# Designing a nanobody against an actinomycete DSBA-like thioredoxin domain-containing protein

Target sequence: MPAPGPRTAADIMRVEFVFDFPCVWSYFTFHRLQHSLARYRAAGGTAELIFRPFQLAPEASGTGEPKRDVLRRSFGDDTDDAIAGIESLAEADGLQFRHTNAVWSNTFDAHRLTHLAQAQGHGERIVERLFRAHHTDELNIADPAVLRRLAEATGVRWQIVRDATVRAELRSVQREGLRSIPALRFDGGEWVIGAQSEMALHAALTGITGSAA

Starting nanobody, numbered sequentially along the chain: QVQLVESGGGLVQAGGSLTLSCVASGRTENIAVIGWFRQAPGKEREFVAAIFLTLNITNYADSVKGRFTISRDDAKNTVYLQMNSLKPEETAVYYCAASFDWFSPGIPERFAYWGQGTQVTVSS

Predicted complex (target, then binder):
């Protein structure tokens, strides 16, 4: 009996996700996307989520600073109200944010770990863990010890990924001309920019499958 | 995927008032920030005011605090800029812009969509 033919690219929904870890709307979109993908896969769908890096603050330090101080640059005297509002939005989405003591730091190495994990089939797992590390666990995701620990906890084999590889991925995203994150692209279609509802994400996975923009 | 249209500009005497409107259409439910910027001839585009839509928090440039007020009418997908006690140096093209994240709303490069602008001229 001949072996079954290989699966074609048309059988797999490919979802590109352009994001950064400190971005609240990136995390909300990722969280909702995980729910939509779980439904899609349970119904027999096959999908690959492709993580592409963006840095909101490429000049941020590796040692970090309190996220509250960074948010004060945007919200001024309303910073505590903004933090409370953001935490309330997260709670409504089933997430527990702890932003008062969160560490704002350079995300280059977190994106490096995402690249490594993605190559081993652990992209979704490591990205969830890195989001939670920043938004909930008050961990510095620029800290090599933190990154090593999260890799081990998620089954990622530690390997060298050169700076040039991560920089090339960042430049590739810059060439798309995206000015705002999160951004999603389903099967190479048009970019969908901004946070998406779970209903919109599910519709994109199921209702437009096989259409080219 | 979002279109923004400003209106309400014109000629006004110093000390007068104008209200600008920014009507959003398209996929507006995902907009996190609507900002107002202005650009005088030969100058860079500068921040005027912003509204953080989901949080309903407003922020103003120091030069306009107490004189300008940003407000919204969600039924019309419209954000307003009420400008009182206008000064001749506030003559500029005024733009509204939309961003999908909350970091650094005073930085024009973070805004994905822009209106075409409306001219405000303040005469003595």
């Amino acid at each position: 009996m001949p072996a079954p033919g290989p699966r074609t690219a048309a059988d797999i929904m490919r979802v590109e996700f352009v994001f950064d870890f400190p971005c609240v709307w990136s995390y909300f979109t990722f969280h909702r996307l995980q729910h939509s993908l779980a439904r899609y896969r349970a119904a027999g769908g096959t999908a690959e989520l492709i993580f592409r890096p963006f840095q909101l603050a490429p000049e941020a330090s590796g040692t970090g600073e309190p996220k509250r101080d960074v948010l004060r640059r945007s919200f001024g005297d309303d910073t505590d109200d903004a933090i409370a509002g953001i935490e309330s939005l997260a709670e409504a989405d089933g997430l527990q944010f702890r932003h008062t003591n969160a560490v704002w730091s350079n995300t280059f190495d977190a994106h490096r770990l995402t690249h490594l994990a993605q190559a081993q089939g652990h992209g979704e797992r490591i990205v969830e863990r890195l989001f939670r590390a920043h938004h909930t666990d008050e961990l510095n995701i620029a800290d090599p010890a933190v990154l090593r620990r999260l890799a081990e906890a998620t089954g990622v084999r530690w390997q060298i990924v050169r700076d040039a590889t991560v920089r090339a991925e960042l430049r590739s995203v810059q060439r798309e001309g995206l000015r705002s994150i999160p951004a999603l692209r389903f099967d190479g279609g048009e970019w969908v920019i901004g946070a998406q509802s779970e209903m919109a994400l599910h519709a994109a996975l199921t209702g437009i499958t096989g259409s080219a923009a | 995927q979002v279109q923004l249209v400003e209106s309400g500009g014109g000629l006004v005497q110093a000390g007068g008032s104008l209200t600008l409107s920014c009507v959003a259409s398209g996929r507006t439910e995902n907009i996190a920030v609507i900002g107002w910027f202005r650009q005088a001839p030969g100058k860079e585009r500068e921040f005027v005011a912003a509204i953080f839509l989901t949080l309903n928090i407003t922020n103003y440039a120091d030069s306009v605090k107490g004189r300008f007020t940003i407000s919204r009418d969600d039924a019309k997908n419209t954000v307003y800029l009420q400008m009182n006690s206008l000064k001749p140096e506030e003559t500029a093209v005024y733009y509204c812009a939309a961003s999908f994240d909350w970091f650094s709303p005073g930085i024009p490069e973070r805004f994905a969509y822009w209106g075409q602008g409306t001219q405000v001229t303040v005469s003595s």

All structures and binding effects described here came from computation, not measurement.

## L55W + S99Y + F100M

L55W + S99Y + F100M was predicted to weaken binding sharply relative to the parent, here the starting design. The binder's Leu55, in CDR2, had rested against target Phe75, Ala82 and Gly85. In CDR3, Ser99 had grazed target Ser180, while Phe100 covered Ser180, Ile193 and Gly194. The variant could not be placed reliably. Two much larger side chains may have crowded the interface, but no single replacement could be blamed.

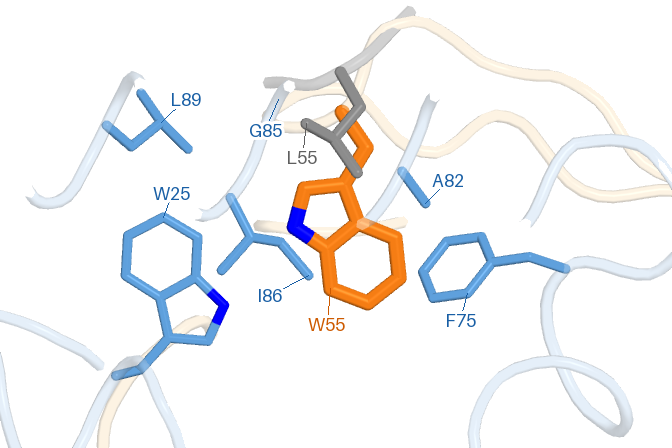
L55W laid onto the parent's pose near Phe75, Ala82 and Gly85, with the old side chain gray, the new one orange and target residues blue. Dashes in these pictures mark polar contacts in a single prediction; some don't hold up in repeat predictions, and the text doesn't count them.

## F100Y + D101N + F103I

With F100Y + D101N + F103I, predicted affinity fell. The binder's Tyr100 kept phenylalanine's contacts, including a backbone hydrogen bond to target Ser180. Asn101, however, lost aspartate's hydrogen bond to that serine, and the smaller Ile103 retained target Trp104 but no longer lay against Leu56. Those two losses were the likelier causes.

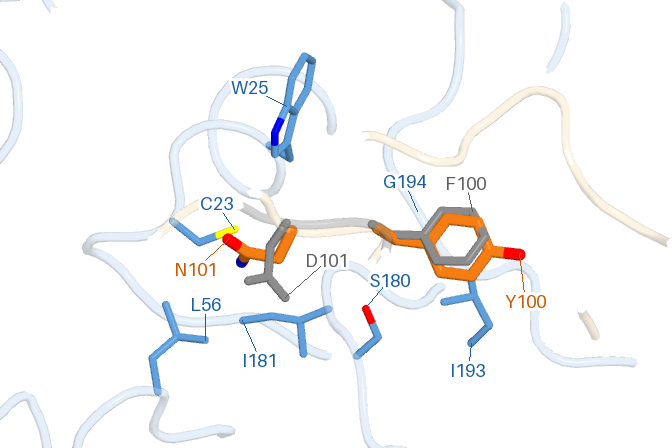
F100Y and D101N near target Leu56, Ser180, Ile193 and Gly194.

## N30G + P105G

Under N30G + P105G, computed affinity went up. The binder's Asn30, in CDR1, had hydrogen-bonded to the backbone of target Ala195, and Pro105 had leaned on target Ser74; the glycines only brushed these residues.

Elsewhere, binder Lys65 gained a salt bridge to target Asp77, Asn59 met target Phe75 and Ala112 met target Arg179, although Asp101 lost its hydrogen bond and Ala32 left target Trp25. Glycine's flexibility may have let the loops settle differently. This design became the parent.

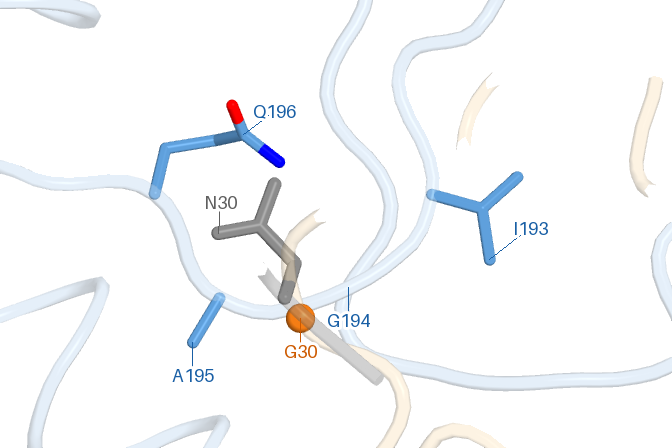
N30G beside target Gly194, Ala195 and Gln196.

## D101L + F103H

The D101L + F103H variant was expected to lose much of the parent's affinity. The binder's Asp101 had made only light contacts, whereas Phe103 sat among target Leu56, Lys67, Leu71 and Trp104. No dependable pose emerged. Histidine may have suited that largely nonpolar patch poorly, or leucine may have clashed near target Ser180.

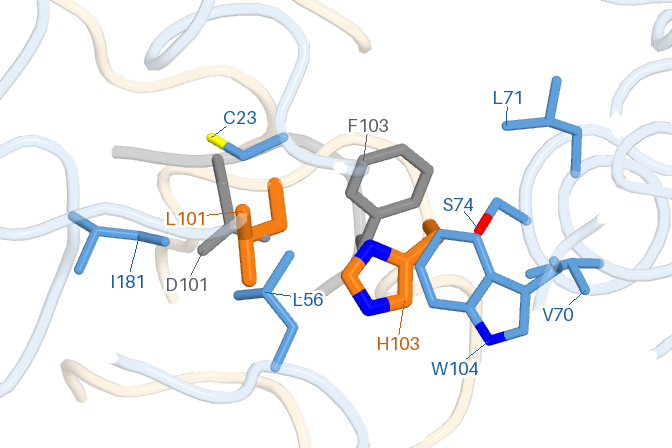
F103H and D101L near target Leu56, Leu71, Trp104 and Ile181.

## T54W + L55W + A112Y

For T54W + L55W + A112Y, modelled binding deteriorated severely. The binder's Thr54 had fitted against target Trp25 and Leu89, Leu55 against Phe75, Gly85 and Ile86, and Ala112 against Arg179. The variant's position was uncertain. Each replacement added a large ring at an existing contact, so crowding was plausible.

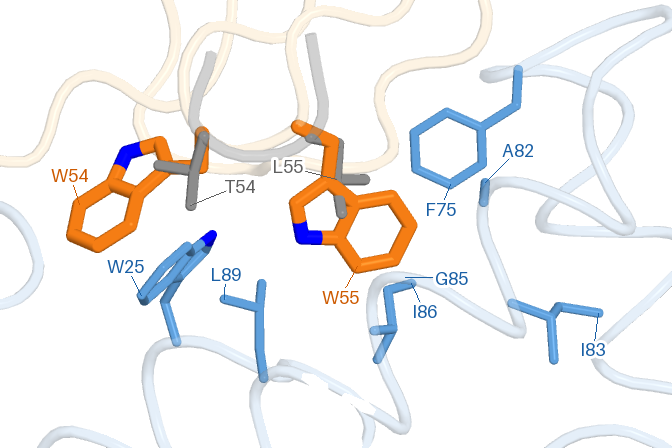
L55W and T54W laid onto the parent's pose by target Trp25, Phe75, Ile86 and Leu89.

## E29W + L55Y + Y113F

With E29W + L55Y + Y113F, predicted affinity dropped steeply, and no convincing complex formed. The binder's Glu29 and Tyr113 had only skimmed the target around Ile193, making Leu55 the one substantial contact replaced. A third setback involving an aromatic residue there suggested limited room beside the target helix bearing Gly85, though other replacements accompanied it every time.

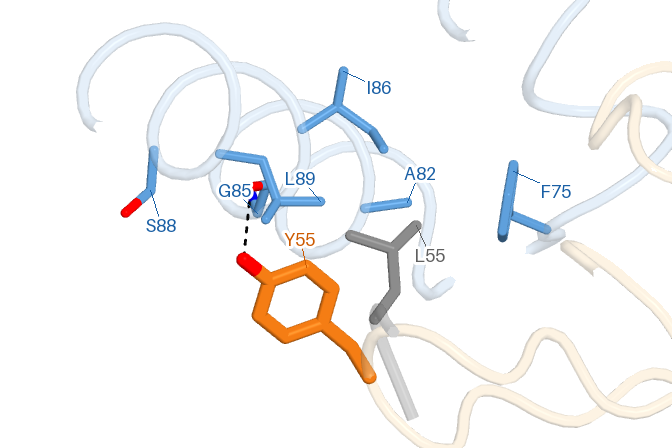
L55Y near target Phe75, Gly85 and Ile86.

## N59D + F103M + S104R

Under N59D + F103M + S104R, computed affinity went far down. The binder's Asp59 lost asparagine's hydrogen bond to the backbone of target Ser74, perhaps because a carboxylate cannot donate one. Met103 kept target Leu71 and Trp104 but gave up Lys67 and Leu56, the latter now contacted by binder Arg104. The salt bridge to target Asp77 also disappeared.

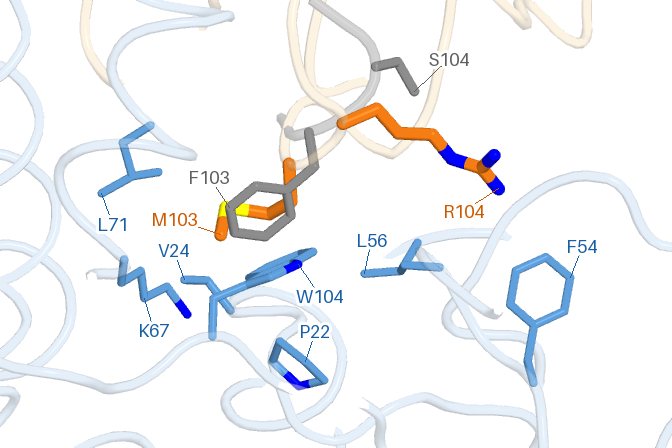
F103M and S104R among target Leu56, Lys67, Leu71 and Trp104.

## F52G + F103E

The F52G + F103E variant was predicted to bind far more weakly and had no trustworthy pose. Glycine removed the binder's CDR2 ring that had lain against target Ser74 and Phe75. Glutamate put a negative charge where Phe103 had met target Leu56, Leu71 and Trp104. Either could have cost hydrophobic contact.

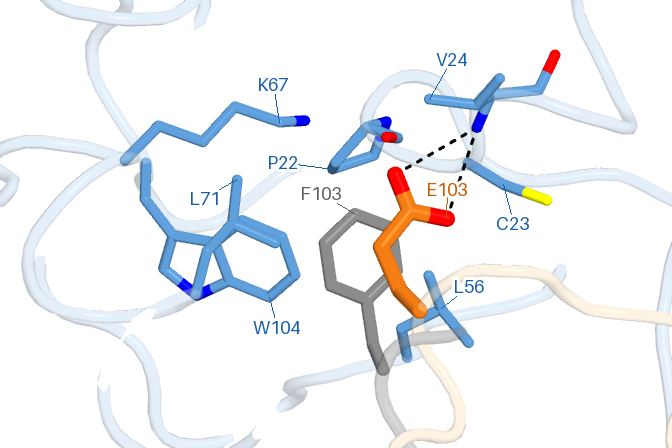
F103E near target Leu56, Leu71 and Trp104.

## N59A + F103Q

N59A + F103Q brought a large decline in predicted binding, again without a reliable placement. Alanine could not supply the side-chain hydrogen bond from binder position 59 to target Ser74. Glutamine, although uncharged, offered less nonpolar surface than Phe103 to target Leu56 and Trp104. Their effects could not be separated.

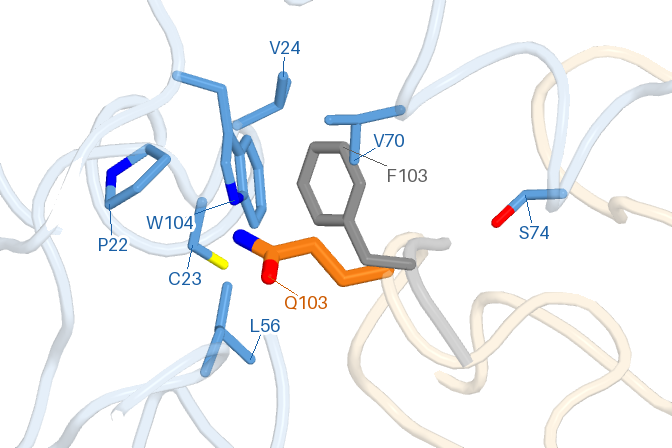
F103Q laid onto the parent's pose near target Leu56, Val70 and Trp104.

## E29D + R110S

With E29D + R110S, expected affinity fell markedly. The binder's Glu29 had only brushed the target loop around Gln196, but Arg110 had lain against target Leu56 and hydrogen-bonded to its backbone. Neither shorter replacement kept a lasting contact, and the salt bridge to target Asp77 was lost. Losing arginine's reach probably mattered more.

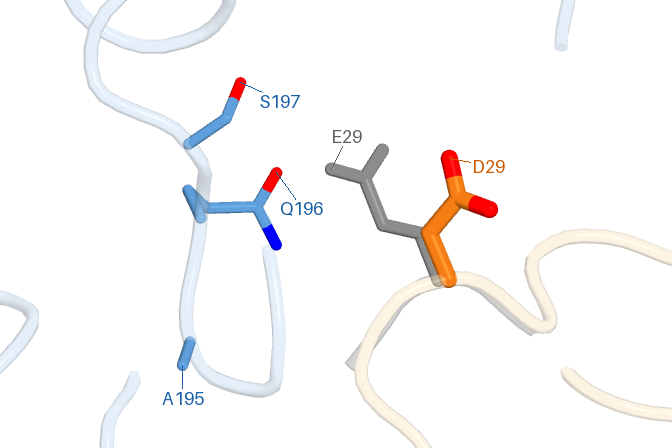
E29D beside target Ala195, Gln196 and Ser197.

## F100V + W102S

Under F100V + W102S, modelled affinity went down heavily. The binder's Trp102 had nestled among target Val24, Trp25, Phe75, Ile86 and Leu89, while Phe100 covered target Ile193 and Gly194. The variant found no credible pose. Removing both rings probably stripped away much of the interface's hydrophobic core.

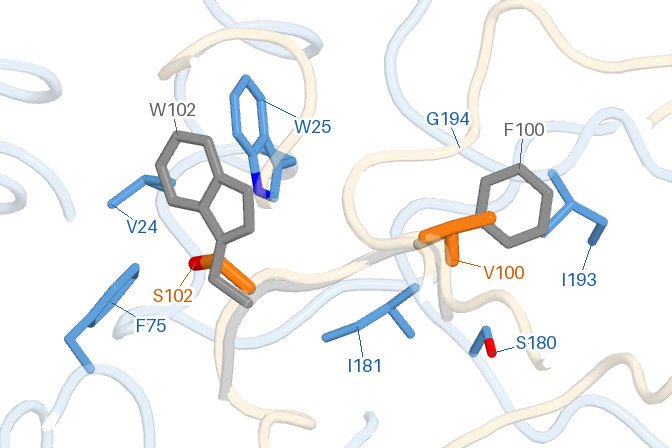
F100V and W102S near target Trp25, Phe75, Ile193 and Gly194.

## G30N + W102L

The G30N + W102L variant was expected to lose a great deal of affinity. The binder's restored Asn30 regained its hydrogen bond to target Ala195. Leu102 kept target Trp25 and Ile86 but lost Val24, Phe75 and Leu89. This suggested that the pocket needed tryptophan's size as well as its hydrophobicity, although undoing N30G may have contributed.

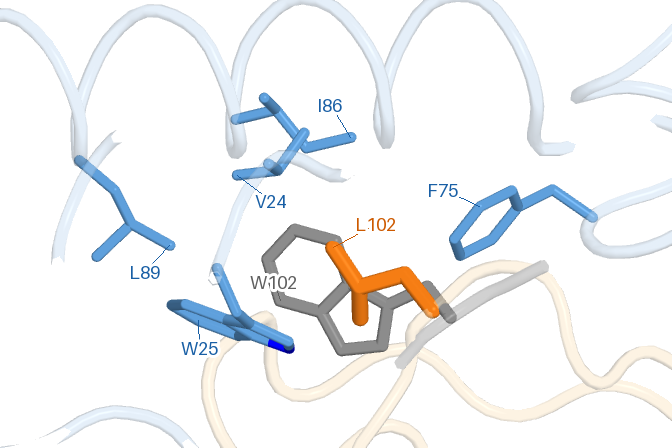
W102L among target Val24, Trp25, Phe75, Ile86 and Leu89.

## F103Y + G106D

For F103Y + G106D, predicted binding improved over the parent. The binder's Tyr103 retained target Leu56 and Trp104 while exchanging Lys67 and Leu71 for Ala57 and Val70. Asp106 came lightly against target Arg73, where glycine had made no lasting contact, and binder Asp101 settled against Leu56. The repositioned ring or a weak charge attraction might have helped. Both replacements entered the new parent.

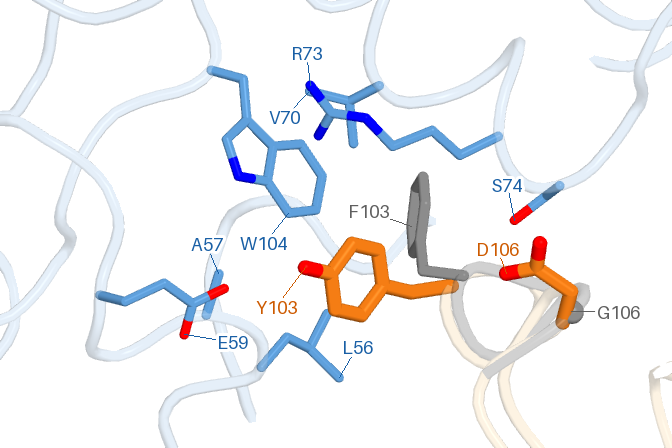
F103Y and G106D near target Leu56, Val70, Arg73 and Trp104.

## D101G + Y103D + G105L

With D101G + Y103D + G105L, computed affinity fell a long way. The binder's Gly101 lost aspartate's contacts with target Cys23 and Leu56, and Asp103 merely grazed the patch tyrosine had occupied. Leu105 gained nothing at target Ser74, while binder Trp102 lost its backbone hydrogen bond to that serine. CDR3 appeared to have loosened its hold.

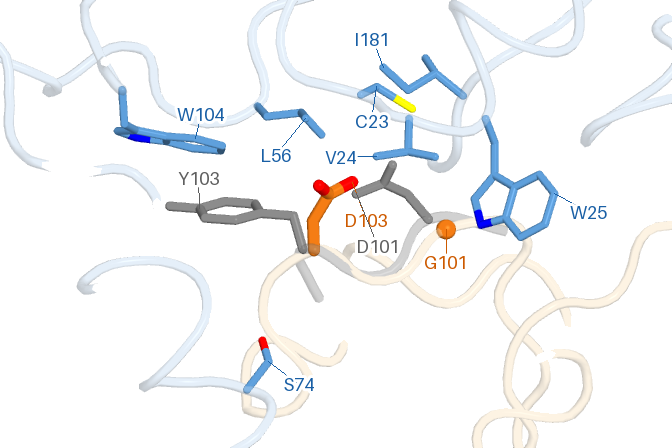
Y103D and D101G near target Cys23, Leu56 and Trp104.

## G30W + T58L

Under G30W + T58L, predicted affinity went down sharply. The binder's Trp30 reached target Trp25, Arg32 and Ala195 through Ser197, far more than glycine had, while Leu58 remained peripheral. However, the hydrogen bond from binder Phe100 to target Ser180 and the salt bridge to target Asp77 vanished. Bulk at the edge may have shifted better-placed contacts.

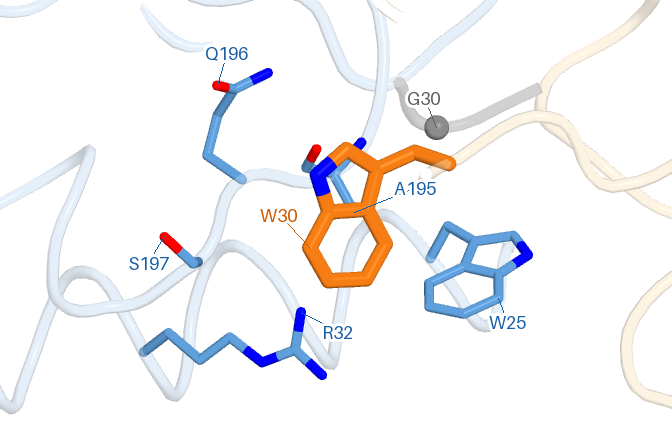
G30W against target Trp25, Arg32, Ala195 and Gln196.

## Y103R + S104P + F111Y

The Y103R + S104P + F111Y variant was predicted to gain affinity. The binder's Arg103 kept target Leu56, added Phe54 and hydrogen-bonded to the backbone of target Arg179. Pro104, where serine had made no lasting contact, took over target Val70 and Trp104 and also met Arg73. Tyr111 stayed clear of the target.

Binder Ser99 and Asp101 gained hydrogen bonds to target Ser180, and Arg27 formed a salt bridge with target Glu190, although the one to Asp77 was lost. Proline may have covered the nonpolar patch while arginine reached a polar partner. All three replacements were carried forward.

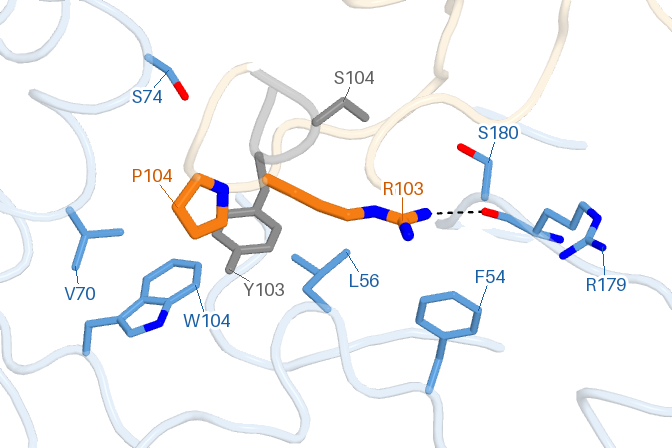
Y103R and S104P among target Phe54, Leu56, Val70, Trp104 and Arg179.

## L55G + N59D + A112Y

L55G + N59D + A112Y was predicted to weaken binding greatly, leaving the pose unresolved. Glycine removed the binder side chain that had met target Phe75, Ala82, Gly85 and Ile86. Asp59 again lacked asparagine's donor for target Ser74, and Tyr112 added bulk beside target Arg179. Any of these could have contributed.

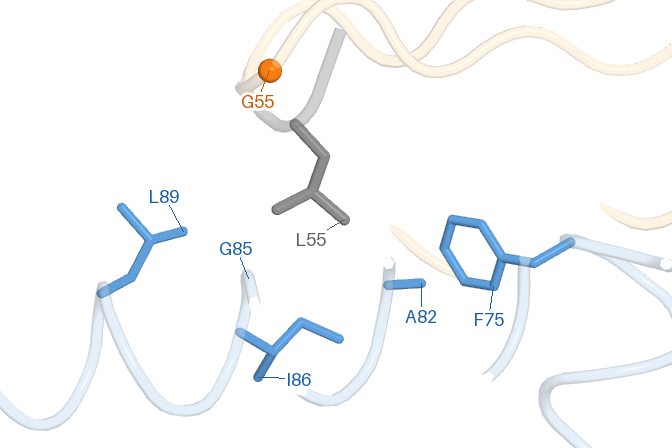
L55G laid onto the parent's pose by target Phe75, Ala82, Gly85 and Ile86.

## The final design

The best design carried N30G + F103R + S104P + P105G + G106D + F111Y relative to the start. Its predicted binding was far better, and its interface was modelled with confidence.

Final sequence: QVQLVESGGGLVQAGGSLTLSCVASGRTEGIAVIGWFRQAPGKEREFVAAIFLTLNITNYADSVKGRFTISRDDAKNTVYLQMNSLKPEETAVYYCAASFDWRPGDIPERYAYWGQGTQVTVSS

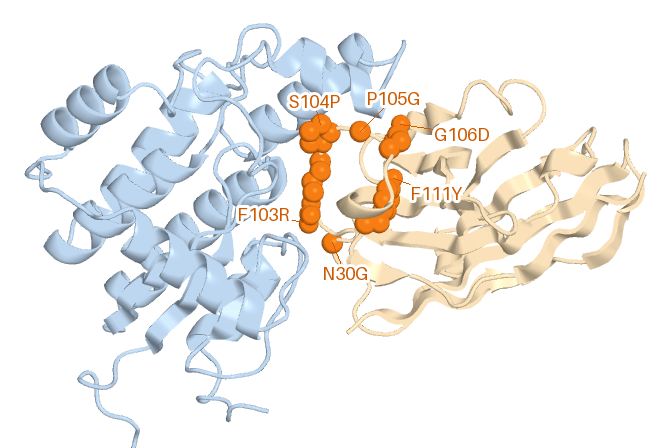
The final complex, with the target pale blue, the binder pale orange and side chains differing from the start as orange spheres.

## What this target wants from a binder

Every design combined replacements, so preferences at single positions remain inferences. The predictions favored a hydrophobic core, with binder Trp102 among target Val24, Trp25, Phe75 and Ile86, and an aromatic residue at 100 over target Ile193 and Gly194. Beside it, they favored Phe52, a compact Thr54 and a medium-sized Leu55 against the target helices.

Around that core, they favored hydrogen bonds from binder Asn59 to target Ser74 and from Ser99 and Asp101 to target Ser180. The patch at target Leu56 and Trp104 suited an aromatic residue at binder 103, or Arg103 together with Pro104. Glycines at 30 and 105 accompanied better predicted binding despite making fewer contacts at first.

The predictions argued against large rings at binder positions 30, 54, 55 and 112, shrinking Phe52, Leu55, Trp102 or Arg110, replacing Asn59 or Asp101, and acidic side chains at 103.